# Changes to a nanobody against a putative Pontibacter endonuclease

The target is a putative endonuclease from Pontibacter: MQPNQHANHFYVYILGDQSQPQLSIGISENLLQQMAGNGSQSGQFKLVYYEHYDLEEVARVREYRIKSAAPEDHFRLVESMNPNWLDLTDTLS

The starting nanobody is: QLQLVESGGGLVQAGGSMRLSCAASRNNGWYSMGWHRQAPGKQRELVAKIRITLTDYADSVKGRFTISRDNTKNTVYLQMNSLKVEDTAVYYCAARNFITNKTYWGQGTQVTVSS

Here is the predicted structure of the unmutated complex.
């Protein structure tokens, strides 16, 4: 039995703003489309971290926990899984 | 623009120790910080780098050199122990922005290890 027919793809992500030295944390249902749009084409944003979830509430809780942490903890989170700070856009598929 | 100023270089006897400092003109928490060196007639080589918590060292200095940073002072340090004559070089501080990959260099400080 399927609970619903909508796609359940929730990404908690961290972007680096190439025009300003800061990280932005957010949630997206279609991160690939978001990165293919204005951010990726302009070269302004670099995708440095993401997590995928099937349930929106789980993703929202995770986003809140990350946003509530100090800025240095965001850097440590990125480094733990992406130590070379690569643009991860190409890993989306 | 990020400006980097190295200090602490000079003359030291083989087997001795020296600490280099690199002060950044503004907050450097967004940067991978590192030290490179260039001996006469040789290409510039990476000596050590420090990101948020991860450090990397050239094989020739592992166990003898330690990189550290103090973000409250916008300063990175290179502690050099058990110095050898082959460590003689101009040492350059470098900063590479995590997001843009743009790199900034200091002017360099001479380290001379005498026998």

The site on the target spans a helical stretch around F75 and E79, the loop residues P83, N84 and W85, and a patch of strand and loop containing G16, Q18, P21, Q22, L23 and K46. The binder meets it with W30 in CDR1, residues 51 to 54 in CDR2 and residues 98 to 100 in CDR3. Numbering runs sequentially along each chain and follows no antibody scheme.

All structures and effects on binding described here are computed predictions rather than measurements. Each variant is built from and compared with the current lead, initially the starting nanobody.

## R51->Y and F98->I

Q: Binder R51 hydrogen-bonds to the target's N84 and P83 backbone, while binder F98 rests on W85 and bonds to K46 through its own backbone. What do R51->Y and F98->I do?

A: Predicted affinity falls sharply, and the variant cannot be placed reliably. A rigid tyrosine may be unable to reproduce arginine's hydrogen bonds, though either change could be responsible.

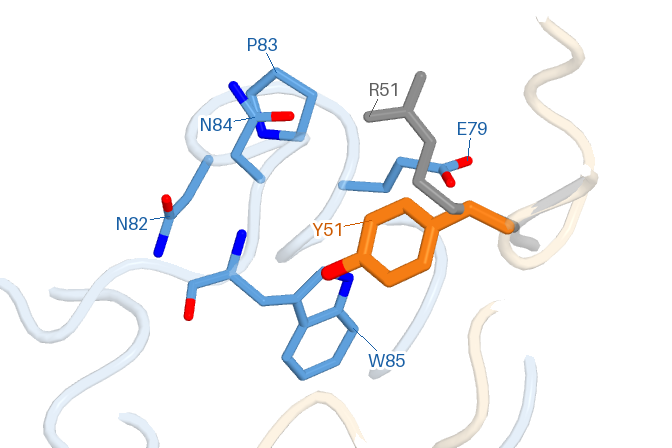
R51->Y is laid onto the earlier pose near target P83, N84 and W85, with the old side chain gray, the new one orange and target residues blue. Dashes in these pictures mark polar contacts in a single prediction; the text follows the consensus of the predictions, so the two can differ.

## W30->L and I99->T

Q: Binder W30 lies against target P21, Q22, L23 and F75, and binder I99 against G16, Q18, K46 and W85. How do W30->L and I99->T fare?

A: The pair is predicted to be very harmful. No dependable binding arrangement emerges. Both replacements offer less nonpolar surface, which may loosen the fit.

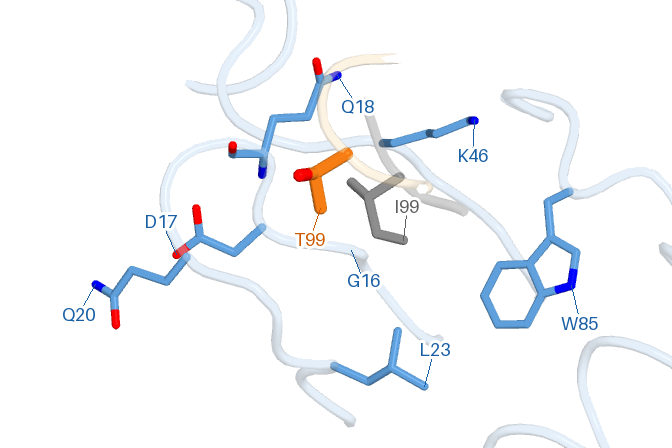
I99->T is overlaid on the earlier pose among target G16, Q18, K46 and W85.

## R51->K and F98->V

Q: What if the binder residues meeting target P83, N84, W85 and K46 undergo R51->K and F98->V?

A: The changes are predicted to be harmless but bring no advantage, so the current lead stays. K51 keeps arginine's hydrogen bonds, V98 keeps phenylalanine's contacts, and binder I52 now reaches W85. Lysine, another long, flexible hydrogen-bond donor, seems to suit this target loop.

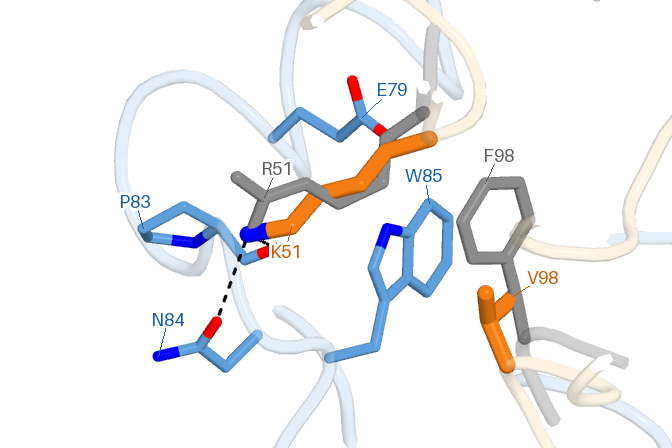
R51->K and F98->V appear beside target E79, P83, N84 and W85.

## I52->Y and F98->W

Q: Binder I52 sits against target F75 and E79, and binder F98 against W85. What follows from enlarging both, with I52->Y and F98->W?

A: This variant is a poorer predicted binder. Its position on the target is uncertain, so crowding by either larger ring is only a possible explanation.

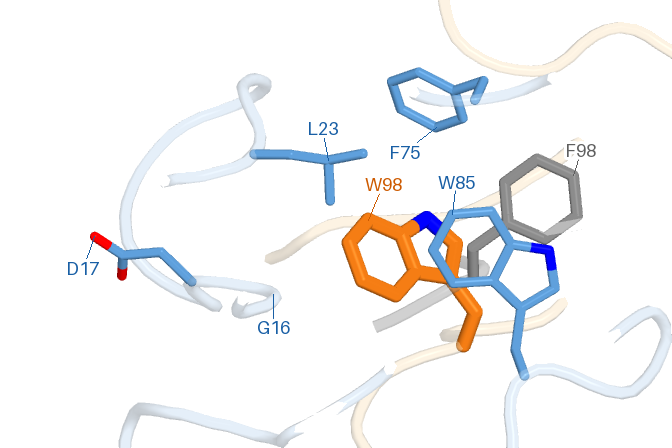
F98->W is shown with target L23, F75 and W85.

## W30->P

Q: What happens when W30->P alone replaces the binder ring covering target P21, Q22, L23 and F75?

A: Predicted affinity rises greatly, and this variant becomes the current lead. P30 touches target F75 and W85. Binder I52 gains R76 and W85, while binder I99 gains L23 but loses its backbone bond to K46. Proline's compact, rigid ring may shape CDR1 so that the neighboring loops settle differently.

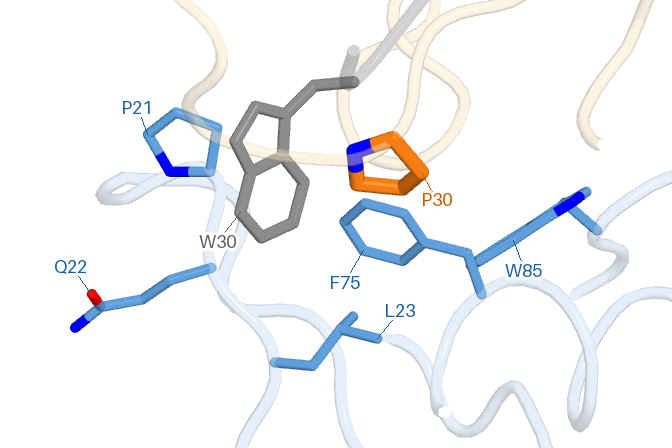
W30->P is shown amid target P21, Q22, L23, F75 and W85.

## G29->L and P30->W

Q: Binder G29 shares a backbone hydrogen bond with target P21, and binder P30 touches F75 and W85. What comes of G29->L together with the reversal P30->W?

A: The modelled interface improves, and both changes carry forward. L29 leans on target E72 and F75, W30 recovers its original contacts, and binder I99 regains its bond to K46. Only L29 now differs from the start, which suggests that its nonpolar packing against the helix is valuable.

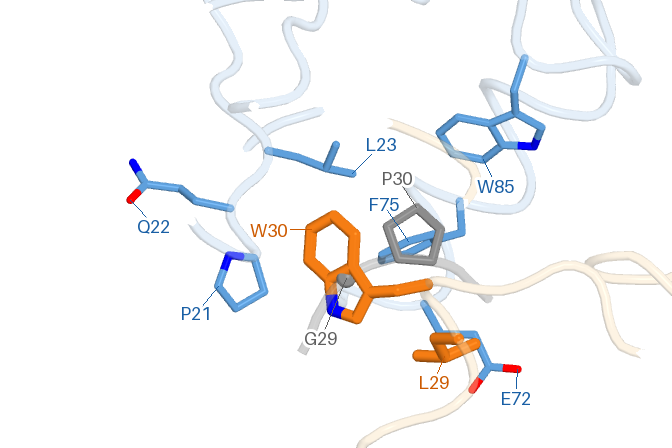
G29->L and P30->W appear with target P21, L23, E72 and F75.

## L54->H and N101->W

Q: Binder L54 meets target E79 through packing and a backbone hydrogen bond, while binder N101 only grazes K46. What is the effect of L54->H and N101->W?

A: The modelled interface deteriorates badly. Yet H54 keeps those contacts and adds a hydrogen bond to E79, and W101 reaches target L86. The contacts do not explain the loss.

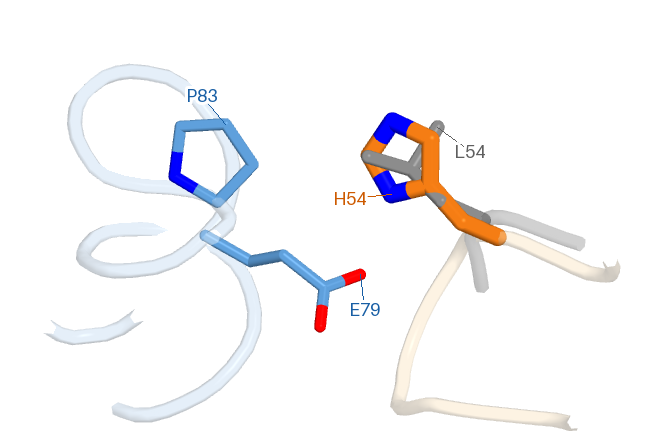
L54->H is drawn next to target E79 and P83.

## F98->L and I99->M

Q: Binder F98 and I99 both touch target W85, and I99 also meets G16, Q18 and K46. How does the design respond to F98->L and I99->M?

A: It becomes a much poorer predicted binder. The backbone bonds to K46 survive, but M99 no longer packs against that residue, and binder L29 loses E72. Flexible methionine may fill the space less snugly than branched isoleucine, although L98 could also contribute.

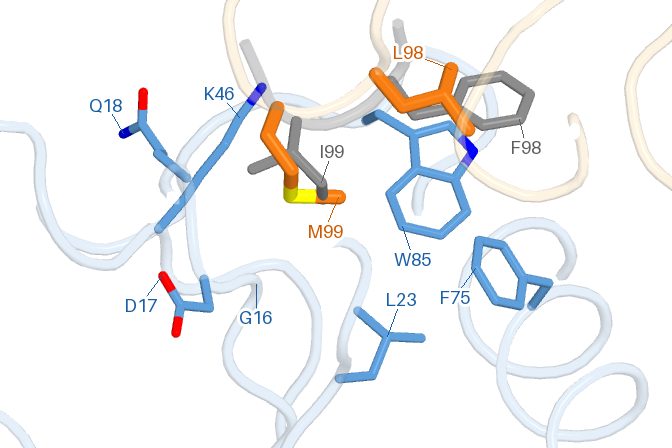
I99->M and F98->L appear among target G16, Q18, K46 and W85.

## W30->V

Q: With L29 beside it, binder W30 spans target P21, Q22, L23 and F75. What does W30->V do?

A: Predicted affinity falls. V30 keeps P21 and F75 but misses Q22 and L23. Given the earlier result with proline, size cannot be the whole reason: valine probably gives up tryptophan's reach without supplying proline's backbone constraint.

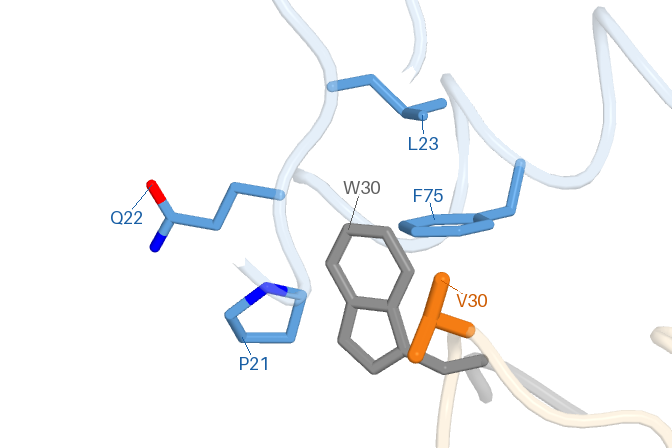
W30->V is shown against target P21, Q22, L23 and F75.

## N28->I and R51->K

Q: Binder N28 has no lasting contact with the target, and binder R51 bonds to P83 and N84. Where do N28->I and R51->K take the design?

A: Together they are predicted to be helpful, and the variant becomes the current lead. K51 preserves the bonds, I28 makes no consistent target contact, and binder L54 loses its backbone bond to E79. These contacts leave the gain unexplained, and neither change can be credited alone.

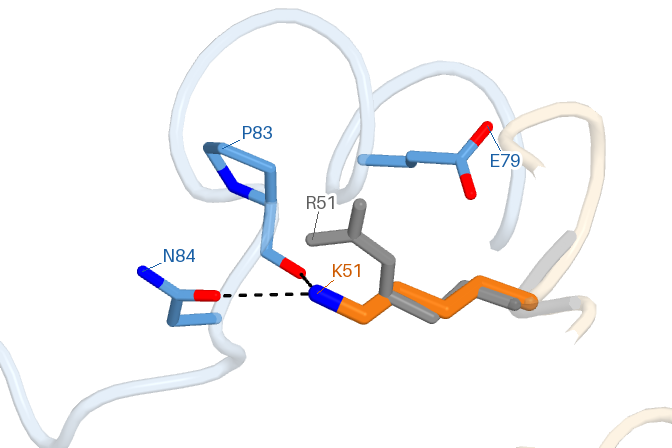
R51->K is drawn beside target E79, P83 and N84.

## L29->G and F98->Y

Q: Binder L29 rests on target E72 and F75, and binder F98 on W85. What results from L29->G and F98->Y?

A: Predicted affinity drops steeply. Y98 retains phenylalanine's contacts and adds F75, but G29 merely brushes F75. Losing leucine's packing on the helix is a plausible cause, though the tyrosine hydroxyl may carry its own cost.

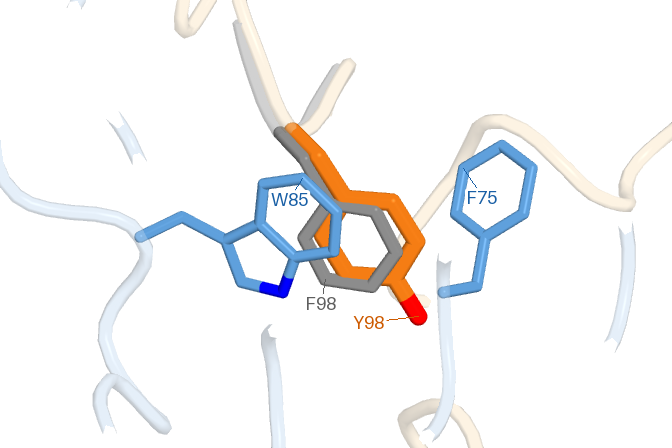
F98->Y appears with target F75 and W85.

## F98->L and I99->Y

Q: Binder F98 and I99 each touch target W85 and bond to K46 through the backbone. How do F98->L and I99->Y turn out?

A: They are predicted to be strongly harmful. Y99 hydrogen-bonds to the backbone of target G16, D17 and Q18 but loses W85 and the K46 bond. Binder W30 also leaves P21 and Q22, and binder L29 leaves E72. Accommodating tyrosine may disturb more than its new bonds repay, though L98's share is unknown.

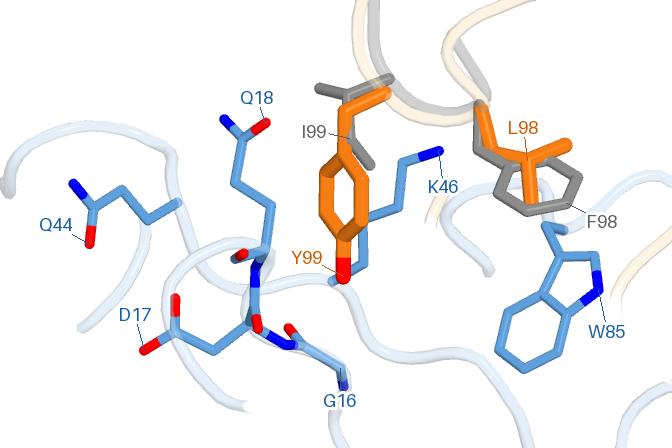
I99->Y and F98->L are shown near target G16, D17, Q18, K46 and W85, with the old binder laid onto the new pose.

## T53->G and F98->P

Q: Binder T53 touches target R76 and hydrogen-bonds to E79, while binder F98's backbone bonds to K46. What about T53->G with F98->P?

A: The result is a far poorer predicted binder, with no trustworthy placement. Glycine removes threonine's hydroxyl, and proline restricts the backbone and lacks an amide hydrogen, so either might disrupt the hydrogen bonding.

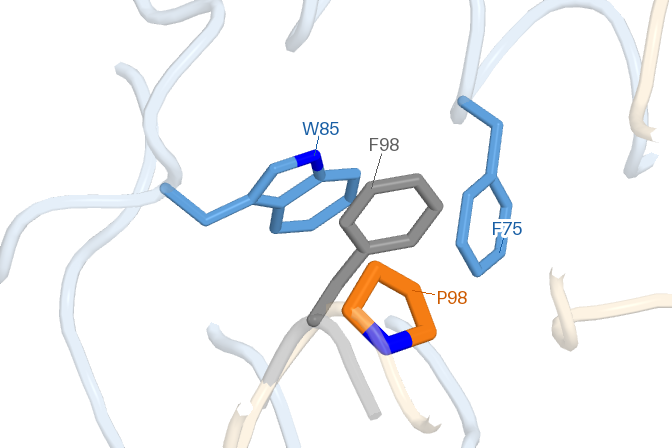
F98->P is drawn near target F75 and W85.

## I52->V

Q: Binder I52 contacts target F75, R76 and E79, with a backbone bond to E79. What does trimming it by I52->V do?

A: Predicted affinity is about unchanged, and the current lead keeps isoleucine. V52 makes the same contacts, suggesting that the extra carbon is dispensable.

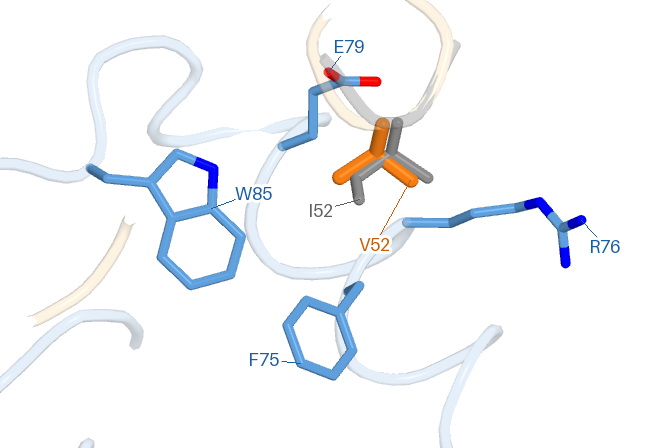
I52->V appears among target F75, R76, E79 and W85.

## W30->T and T53->G

Q: Binder W30 covers target P21, Q22, L23 and F75, while binder T53 engages R76 and E79. What follows W30->T and T53->G?

A: The modelled interface deteriorates severely. T30 holds only F75, and G53 only its backbone bond to E79. The binder shifts, and its I99 stops packing against K46 and W85. Shrinking both side chains probably removes support that positions CDR3.

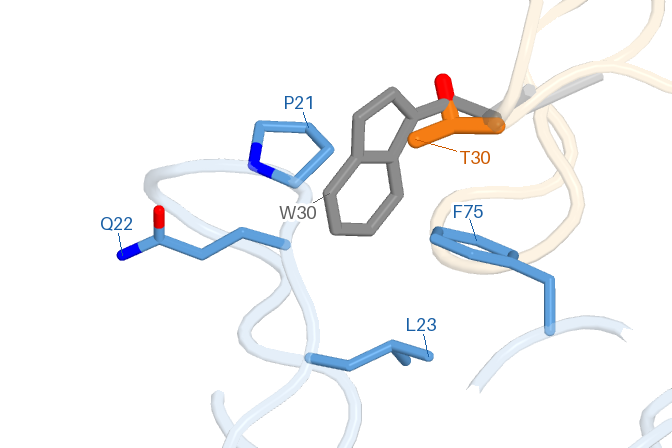
W30->T is shown with target P21, Q22, L23 and F75.

## I52->R

Q: Binder I52 lies against F75, R76 and E79 on the target helix. How does I52->R fare?

A: Predicted affinity falls a long way, and the modelling settles on no reliable complex. Although arginine could pair with E79, its length and charge probably fit poorly beside nonpolar F75 and positive R76.

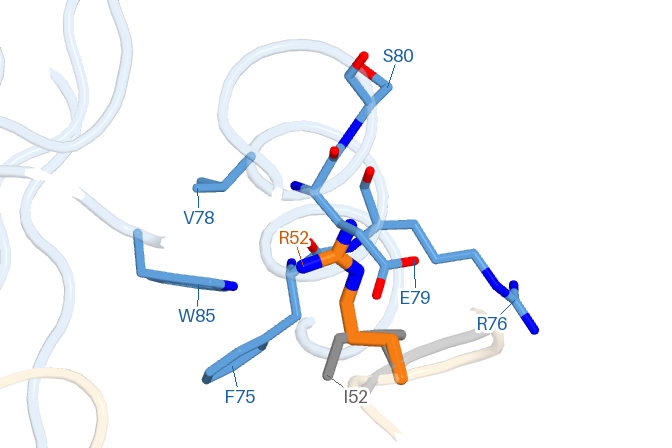
I52->R is overlaid on the earlier pose near target F75, R76, E79 and W85.

## The final design: N28->I, G29->L and R51->K

The best design overall is: QLQLVESGGGLVQAGGSMRLSCAASRNILWYSMGWHRQAPGKQRELVAKIKITLTDYADSVKGRFTISRDNTKNTVYLQMNSLKVEDTAVYYCAARNFITNKTYWGQGTQVTVSS

It is a far better predicted binder than the start, and its interface is modelled with confidence.

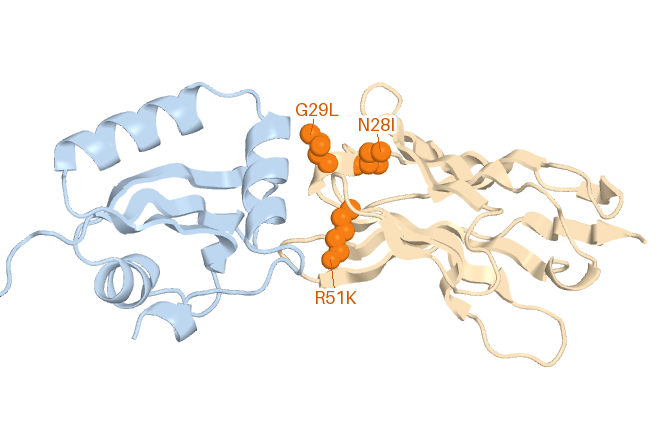
The whole final complex shows the target in pale blue and the binder in pale orange, with side chains that differ from the start as orange spheres.

## What this target wants from a binder

The predictions favor nonpolar cover around target F75. In the binder, this means leucine at 29, which also meets E72, and a compact branched residue, isoleucine or valine, at 52. Beside L29, tryptophan at 30 is preferred to valine and extends the cover to target P21, Q22 and L23. Proline at 30 is a favorable alternative beside G29.

For the polar contacts, the predictions favor lysine or arginine at binder 51, bonding to target P83 and N84, and threonine at binder 53, bonding to E79. In CDR3, they favor phenylalanine at 98 and isoleucine at 99, both resting on target W85 with backbone bonds to K46. Valine at 98 appears tolerated alongside K51.

The models argue most directly against arginine at binder 52. They also disfavor tyrosine at 51 or 52, glycine at 53, replacements for I99, and H54 with W101, although that evidence comes only from paired changes. Extra contacts alone do not ensure higher predicted affinity.